# Editing a minibinder against a bacterial antitoxin

The target is the antitoxin component of a toxin-antitoxin system from Pseudomonadota, or possibly one domain of it.

Target sequence: MTAALVDALAQKSARLERCVHRAREELALAGNFHTDFSRQDAAILNVQRACELAIDMGNMVIAAQGWALPGSARDVFATLRQEDVIDAGLADSLARMVGFRNIAVHEYQSLDVAIVVAVIRHELDALLRFAGVLLSRQFPDSN

Starting binder sequence: MSLEDRFYRLALSLMAVEDIDAETEDGKVIRERYKEFFKKLKEAKDNGEITEEAYEKLRDMVKKA

Backbone model:
């Protein structure tokens, strides 16, 4: 893996961390998140962006390694699991987050606020762990 | 958007939070959302608003194998 790829992954990881922080911040600063539609919008957008960054990072590694091209965003994490980059539990968590992101992109107004709160409080660490795995993992250039 | 599509989207959102500890306050709320989902899904099947095939697909999608 080239130094340019490592730098690009690091930049996307930093942006992903900021998105996670911003989503958590919007929830934490709300007086009543269930009625604060501006903070809901900002939180959901930042979760969506964090998921998109994770998909981008996964695709970058897959392309650089010459592995089978994913047919969908969901397939990105299945490919990384198949190649033993991430474990099954993390792959499952990330695939479920892609499902959430698809709802956020297409049917934003229909999201249940209680589910949004639960995602922010409990599910964003999977994205941070994924970014950490990719940055810490040595991908051989000689392969 | 069809009623089956609406259930599918709700199922995806619930699956994002399926691992939350049921003893937390968020876990309790999410558990109630799961109960509502299955109740409404079965009612839709029983009323002929979705097919038996759609019901089984969506039920199994949300239930962990």
């Amino acid at each position: 893996m080239t130094a340019a790829l490592v730098d690009a992954l690091a930049q996307k990881s930093a942006r992903l961390e900021r998105c996670v922080h911003r989503a958590r911040e919007e929830l934490a600063l709300a007086g009543n998140f269930h009625t604060d539609f501006s903070r809901q919008d900002a939180a959901i957008l930042n979760v969506q962006r964090a998921c998109e960054l994770a998909i981008d990072m996964g695709n970058m590694v897959i392309a650089a390694q010459g592995w089978a091209l994913p047919g969908s965003a969901r397939d990105v994490f299945a490919t990384l699991r198949q190649e033993d980059v991430i474990d099954a539990g993390l792959a499952d968590s990330l695939a479920r987050m892609v499902g959430f992101r698809n709802i956020a992109v297409h049917e934003y107004q229909s999201l249940d606020v209680a589910i949004v709160v639960a995602v922010i409080r409990h599910e964003l660490d999977a994205l941070l762990r994924f970014a950490g795995v990719l940055l810490s993992r040595q991908f051989p250039d000689s392969n | 958007m069809s009623l089956e599509d609406r259930f599918y989207r709700l199922a995806l959102s619930l699956m994002a939070v399926e691992d939350i500890d049921a003893e937390t306050e968020d876990g309790k709320v999410i558990r109630e959302r799961y109960k509502e989902f299955f109740k409404k899904l079965k009612e839709a099947k029983d009323n002929g608003e979705i097919t038996e095939e759609a019901y089984e697909k969506l039920r199994d999608m949300v239930k962990k194998a």

Every structure and binding effect described here is computed, and none has been measured.

Step 1. Thr24Asp, in a loop of the binder, leaves predicted binding about the same. Threonine only grazes the target's His122, while aspartate hydrogen-bonds to it. Other contacts shift both ways, with binder Val17 losing some packing, which may offset the new bond. The starting design remains the parent sequence, on which edits are made.

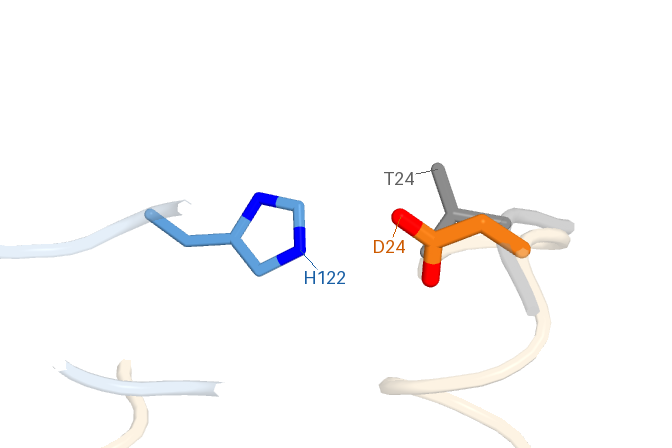
Thr24Asp beside target His122, with the old side chain in gray, the new one in orange and target residues in blue. Only one of the repeated predictions is pictured each time, with dashes for its possible hydrogen bonds; the discussion ignores those that don't recur across predictions.

Step 2. Met15Glu in the first helix and Thr24Tyr in the loop together bring a large predicted loss. Met15 has a backbone hydrogen bond to the target's Arg96 in the parent sequence, but the variant cannot be placed reliably on the target, so contacts cannot apportion the blame. Both edits are dropped.

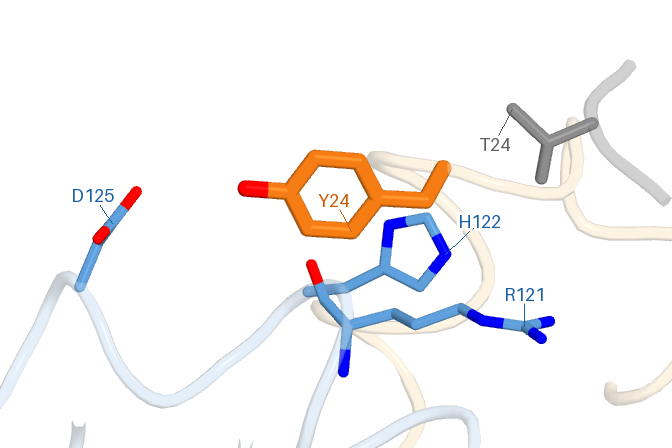
Thr24Tyr laid onto the parent sequence's pose, near target Arg121, His122 and Asp125.

Step 3. With Thr24Phe alone, predicted affinity falls sharply. Again no dependable binding arrangement emerges. Since threonine and aspartate both fit here, an aromatic ring is probably too bulky for the space beside the target's His122, which could also account for step 2.

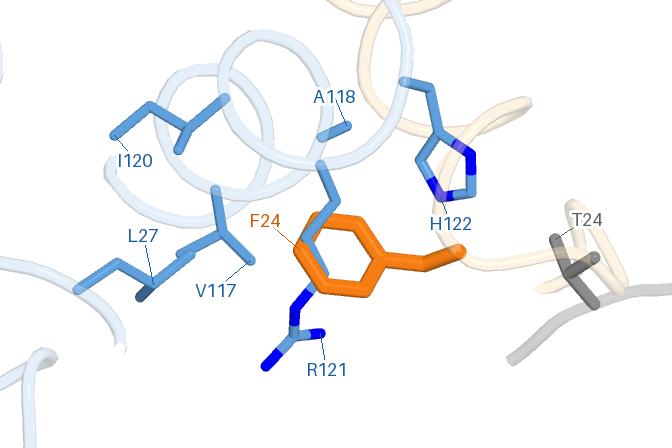
Thr24Phe laid onto the parent sequence's pose, near target Val117, Ala118, Arg121 and His122.

Step 4. Ala16Ile and Arg33Tyr, in the first and second helices, make little difference to predicted binding. Isoleucine adds the target's Gly99 to an existing contact with Phe100, and tyrosine trades a salt bridge with target Asp112 for a hydrogen bond. Binder positions 9, 12 and 13 lose packing, perhaps cancelling any benefit. Neither edit is kept.

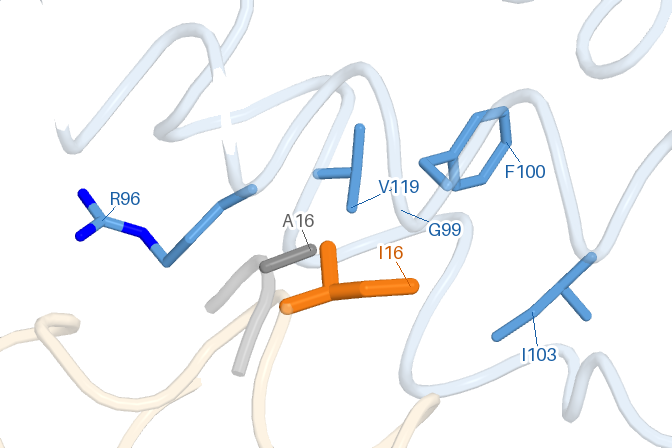
Ala16Ile near target Gly99, Phe100 and Ile103.

Step 5. Predicted affinity holds steady with Val17Ile. In the first helix, valine rests against the target's Ile115, Ala118 and Val119, while isoleucine keeps only the last two. This hydrophobic patch seems to tolerate the extra carbon without rewarding it, and valine stays.

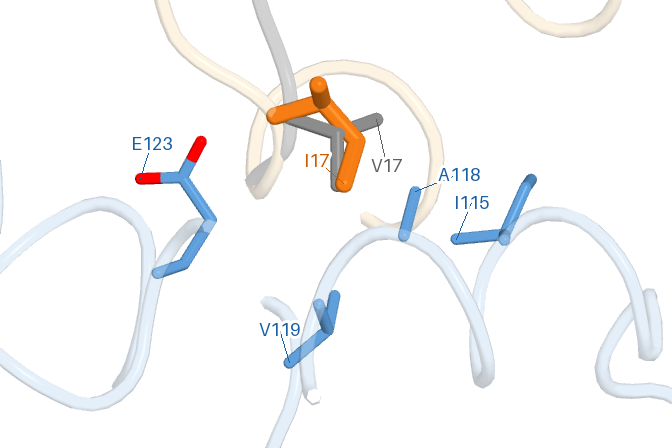
Val17Ile with target Ile115, Ala118 and Val119.

Step 6. Asp19Pro greatly reduces predicted binding. The loop's aspartate forms a salt bridge with the target's Arg96, whereas proline finds no lasting partner, and binder positions 12, 13 and 17 lose hydrophobic contacts. Proline restricts the backbone, so it may distort the loop and shift the neighboring helix.

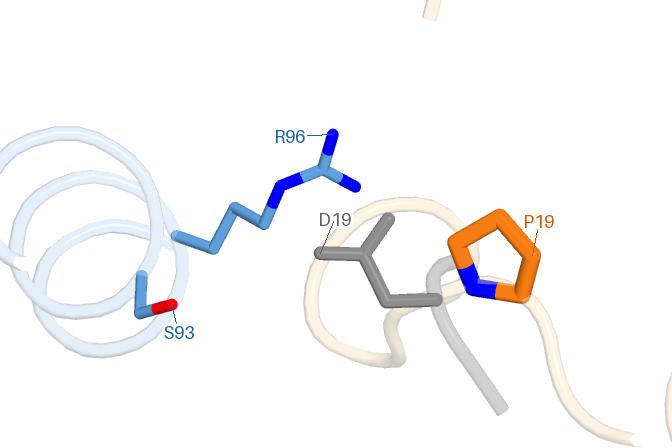
Asp19Pro near target Ser93 and Arg96.

Step 7. Val29Tyr, in the second helix, gives a predicted loss. Valine hardly reaches the target's Ala114, while tyrosine lies against it and hydrogen-bonds to target Asp112. However, binder Ile30 loses its hold on target Ile115 and Ala118, suggesting that the new contacts displace more valuable ones.

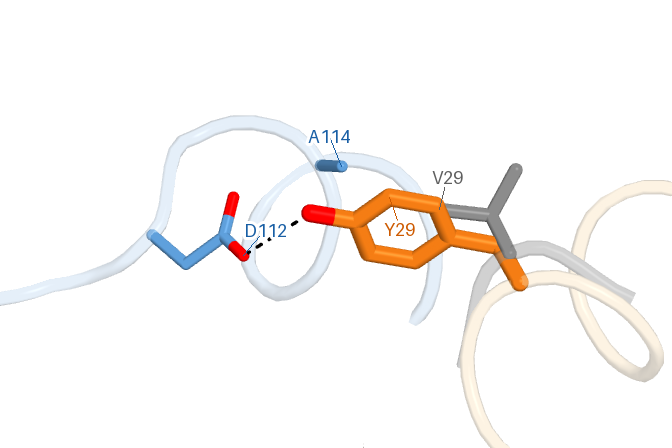
Val29Tyr with target Asp112 and Ala114.

Step 8. Combining Ala16His with Val17Leu lowers predicted affinity steeply. The original residues sit against the target's Phe100, Ile115, Ala118 and Val119, and the variant has no trustworthy placement. A bulky, polar histidine may suit this surface poorly, though leucine's different shape could also matter. The parent sequence is still the starting design.

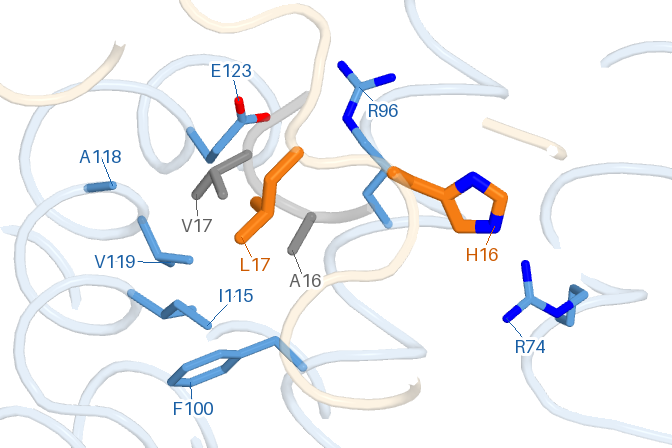
Ala16His and Val17Leu near target Phe100, Ile115, Ala118 and Val119.

Step 9. Ser13Gln, in the first helix, improves predicted binding. Serine contacts only the target's Ile115. Glutamine also reaches target Ile103 and Leu111, and hydrogen-bonds to the backbone of Ser110 and Asp112. Its length apparently lets it cross a hydrophobic surface and deliver an amide to polar backbone atoms. The edit joins the parent sequence.

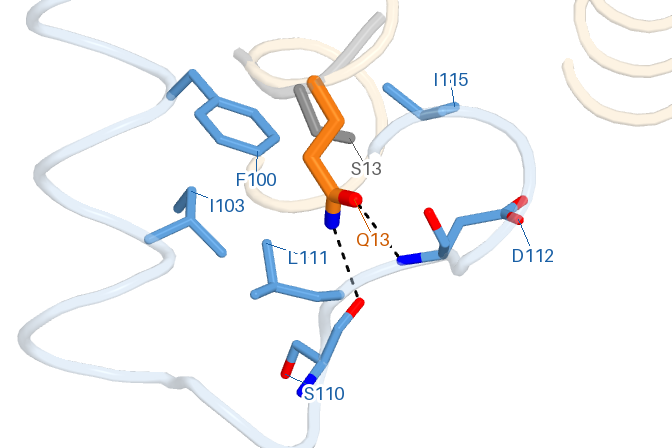
Ser13Gln among target Ile103, Ser110, Leu111, Asp112 and Ile115.

Step 10. Predicted affinity rises with Arg9Asn, earlier in the same helix. Arginine touches the target's Ile103 and Glu107. The shorter asparagine keeps Ile103, while binder Met1 picks up Glu107. These small changes do not clearly explain the gain, but the edit is carried forward.

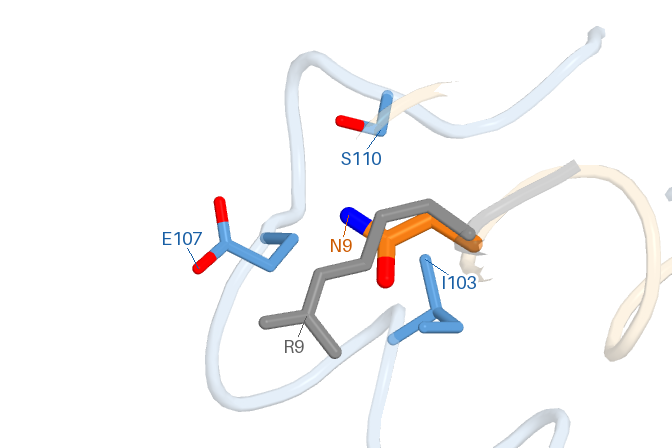
Arg9Asn near target Ile103, Glu107 and Ser110.

Step 11. Leu12Ile and Glu18Ala together yield a predicted gain. In the first helix, isoleucine retains the target's Ile103 and adds Gly99, where the lack of a side chain may leave room for a branched neighbor. In the loop, alanine gives up a salt bridge to target Arg96. Neither edit can be credited separately, and both enter the parent sequence.

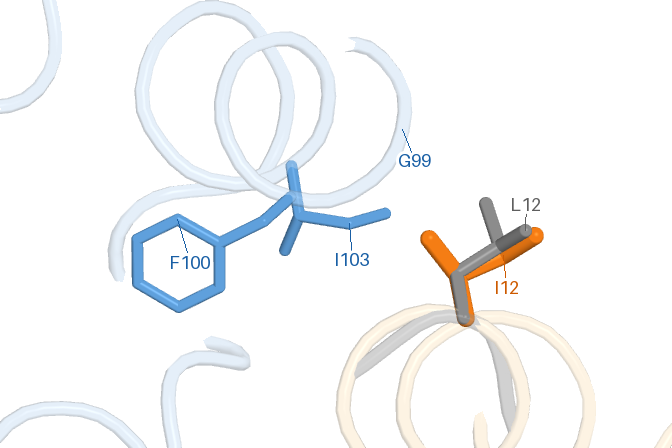
Leu12Ile with target Gly99, Phe100 and Ile103.

Step 12. After Arg33Lys, predicted binding is essentially unchanged. Lysine preserves the salt bridge to the target's Asp112 and adds contact with target Ile115. Either positive side chain seems to serve, so arginine stays.

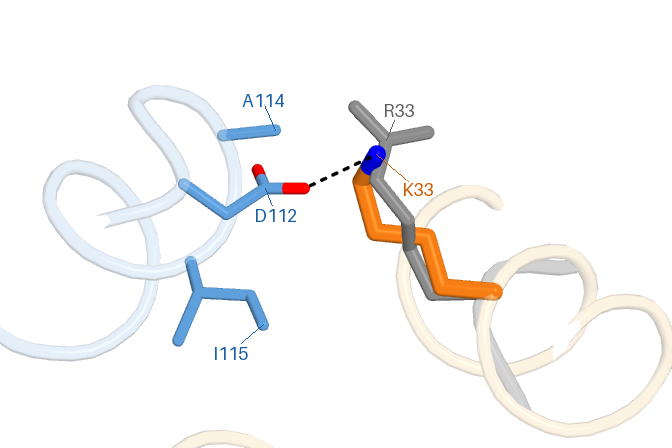
Arg33Lys near target Asp112, Ala114 and Ile115.

Step 13. Leu14Ser reduces predicted binding. Leucine, in the first helix, leans on the target's Ile115, which the small, polar serine scarcely reaches. Lost hydrophobic cover is the likely cost, and leucine is retained.

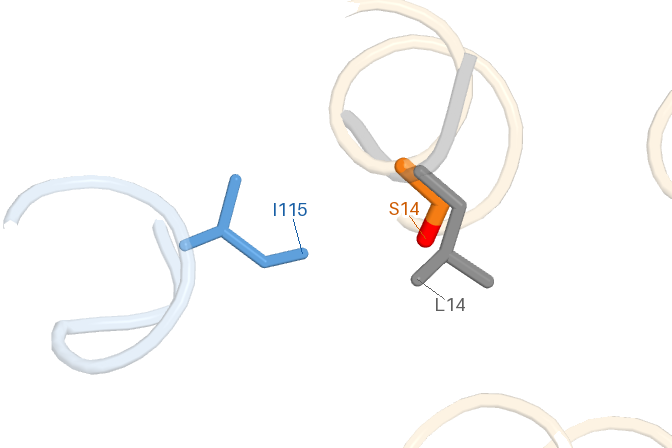
Leu14Ser beside target Ile115.

Step 14. Asp19Glu has no appreciable effect on predicted affinity. In the current parent sequence, Asp19 only brushes the target's Arg96, and the longer glutamate does no more despite its complementary charge. The edit is set aside.

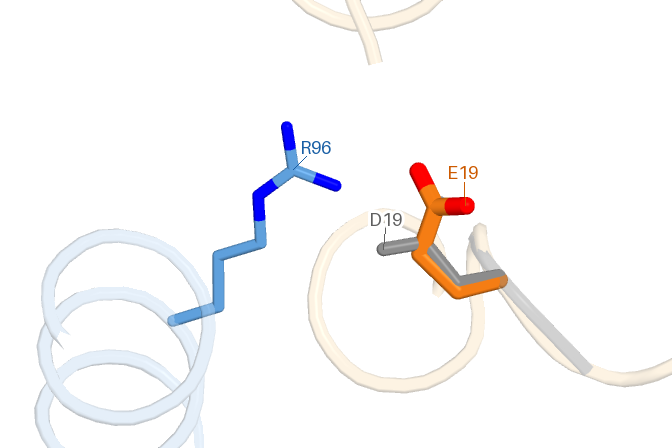
Asp19Glu beside target Arg96.

Step 15. Ile12Leu and Gln13Ser restore two starting residues, and the predicted loss is large. Leucine makes only slight contact with the target's Ile103, while serine keeps target Ile115 but lacks both of glutamine's hydrogen bonds to the backbone. This agrees with step 9, although the share due to position 12 is unknown. Both edits are discarded.

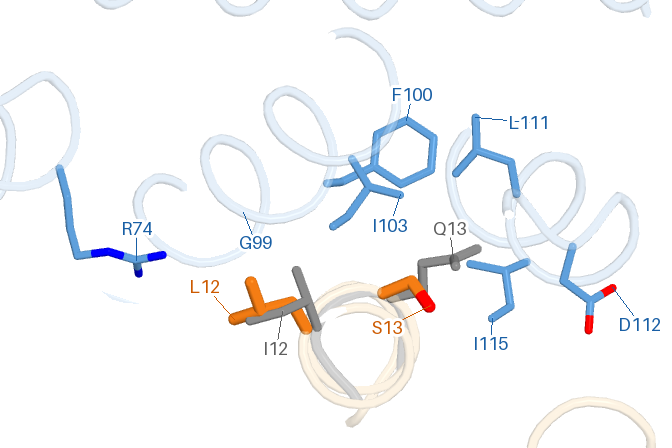
Ile12Leu and Gln13Ser near target Gly99, Ile103, Leu111, Asp112 and Ile115.

Step 16. With Asn9Asp and Asp19Asn, predicted affinity stays level. Asn9 touches the target's Ile103 and Glu107 in the current parent sequence. Aspartate adds a hydrogen bond to target Ser110 but puts a negative charge near Glu107, and these effects may cancel. Asn19 has no persistent contact, hinting that the loss in step 6 owes more to proline than to the missing charge. Neither edit is adopted.

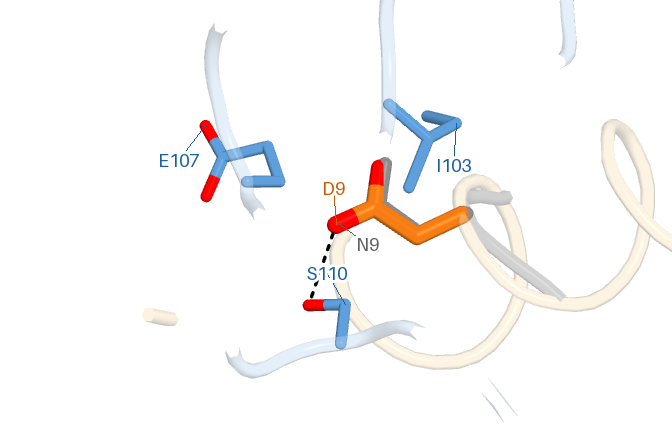
Asn9Asp with target Ile103, Glu107 and Ser110.

Step 17. Predicted binding is much reduced by Gln13Val with Arg33Ser. Valine keeps glutamine's hydrophobic partners and even adds the target's Phe100, but its side chain cannot hydrogen-bond. Serine forfeits the salt bridge to target Asp112. Extra packing apparently cannot replace these polar contacts, though either edit could dominate. Both are dropped.

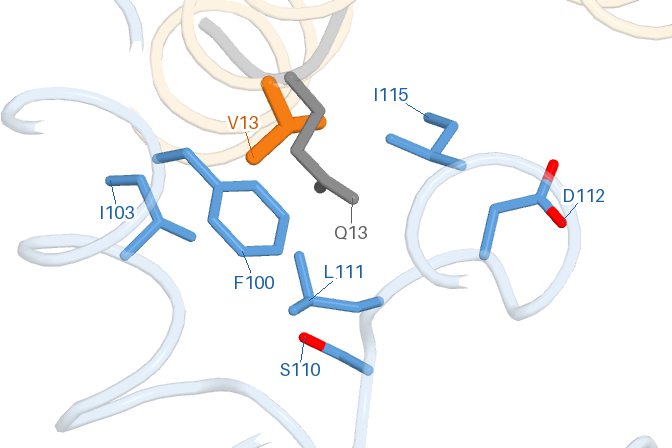
Gln13Val among target Phe100, Ile103, Ser110, Leu111, Asp112 and Ile115.

Step 18. Asp26Glu, in the second helix, leaves predicted affinity about where it is. Both acids form a salt bridge with the target's Arg121 and a hydrogen bond with its His122. Glutamate's added packing against Arg121 brings no evident benefit, so aspartate remains.

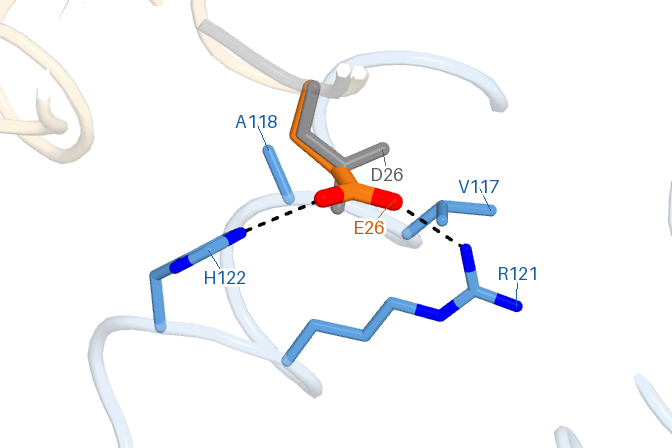
Asp26Glu near target Ala118, Arg121 and His122.

The best design is the parent sequence established in step 11. It carries Arg9Asn, Leu12Ile, Ser13Gln and Glu18Ala, with a confidently modelled interface and a large predicted gain over the start.

Final binder sequence: MSLEDRFYNLAIQLMAVADIDAETEDGKVIRERYKEFFKKLKEAKDNGEITEEAYEKLRDMVKKA

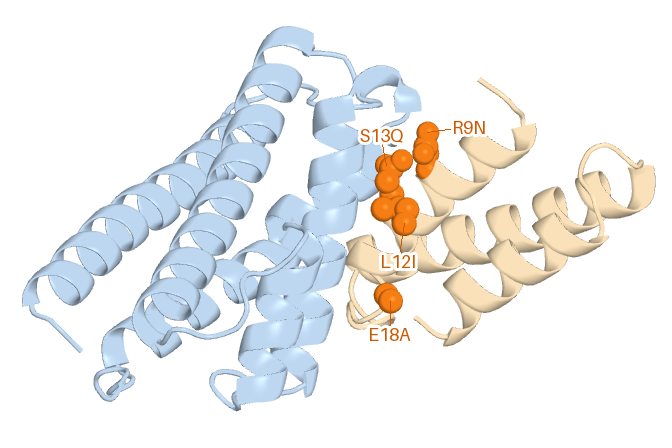
The final complex, with the target in pale blue, the binder in pale orange and side chains that differ from the start as orange spheres.

For this target, the predictions favor a binder that covers the hydrophobic surface around Ile103, Ile115, Ala118 and Val119 while satisfying nearby polar groups. The clearest preference is glutamine at binder position 13, which both packs and hydrogen-bonds to the target's backbone. Aliphatic side chains at binder positions 12, 14, 17, 20 and 30 supply the hydrophobic cover, and asparagine is preferred to arginine at 9. An acid at binder position 26 pairs with the target's Arg121 and His122, and arginine or lysine at 33 pairs with the target's Asp112.

In the binder, the predictions disfavor aromatic rings at 24, tyrosine at 29, proline at 19 and serine at 14. They also disfavor His16 combined with Leu17, and Val13 combined with Ser33. Added contacts alone do not ensure a predicted gain, particularly when existing hydrophobic packing is lost along the way.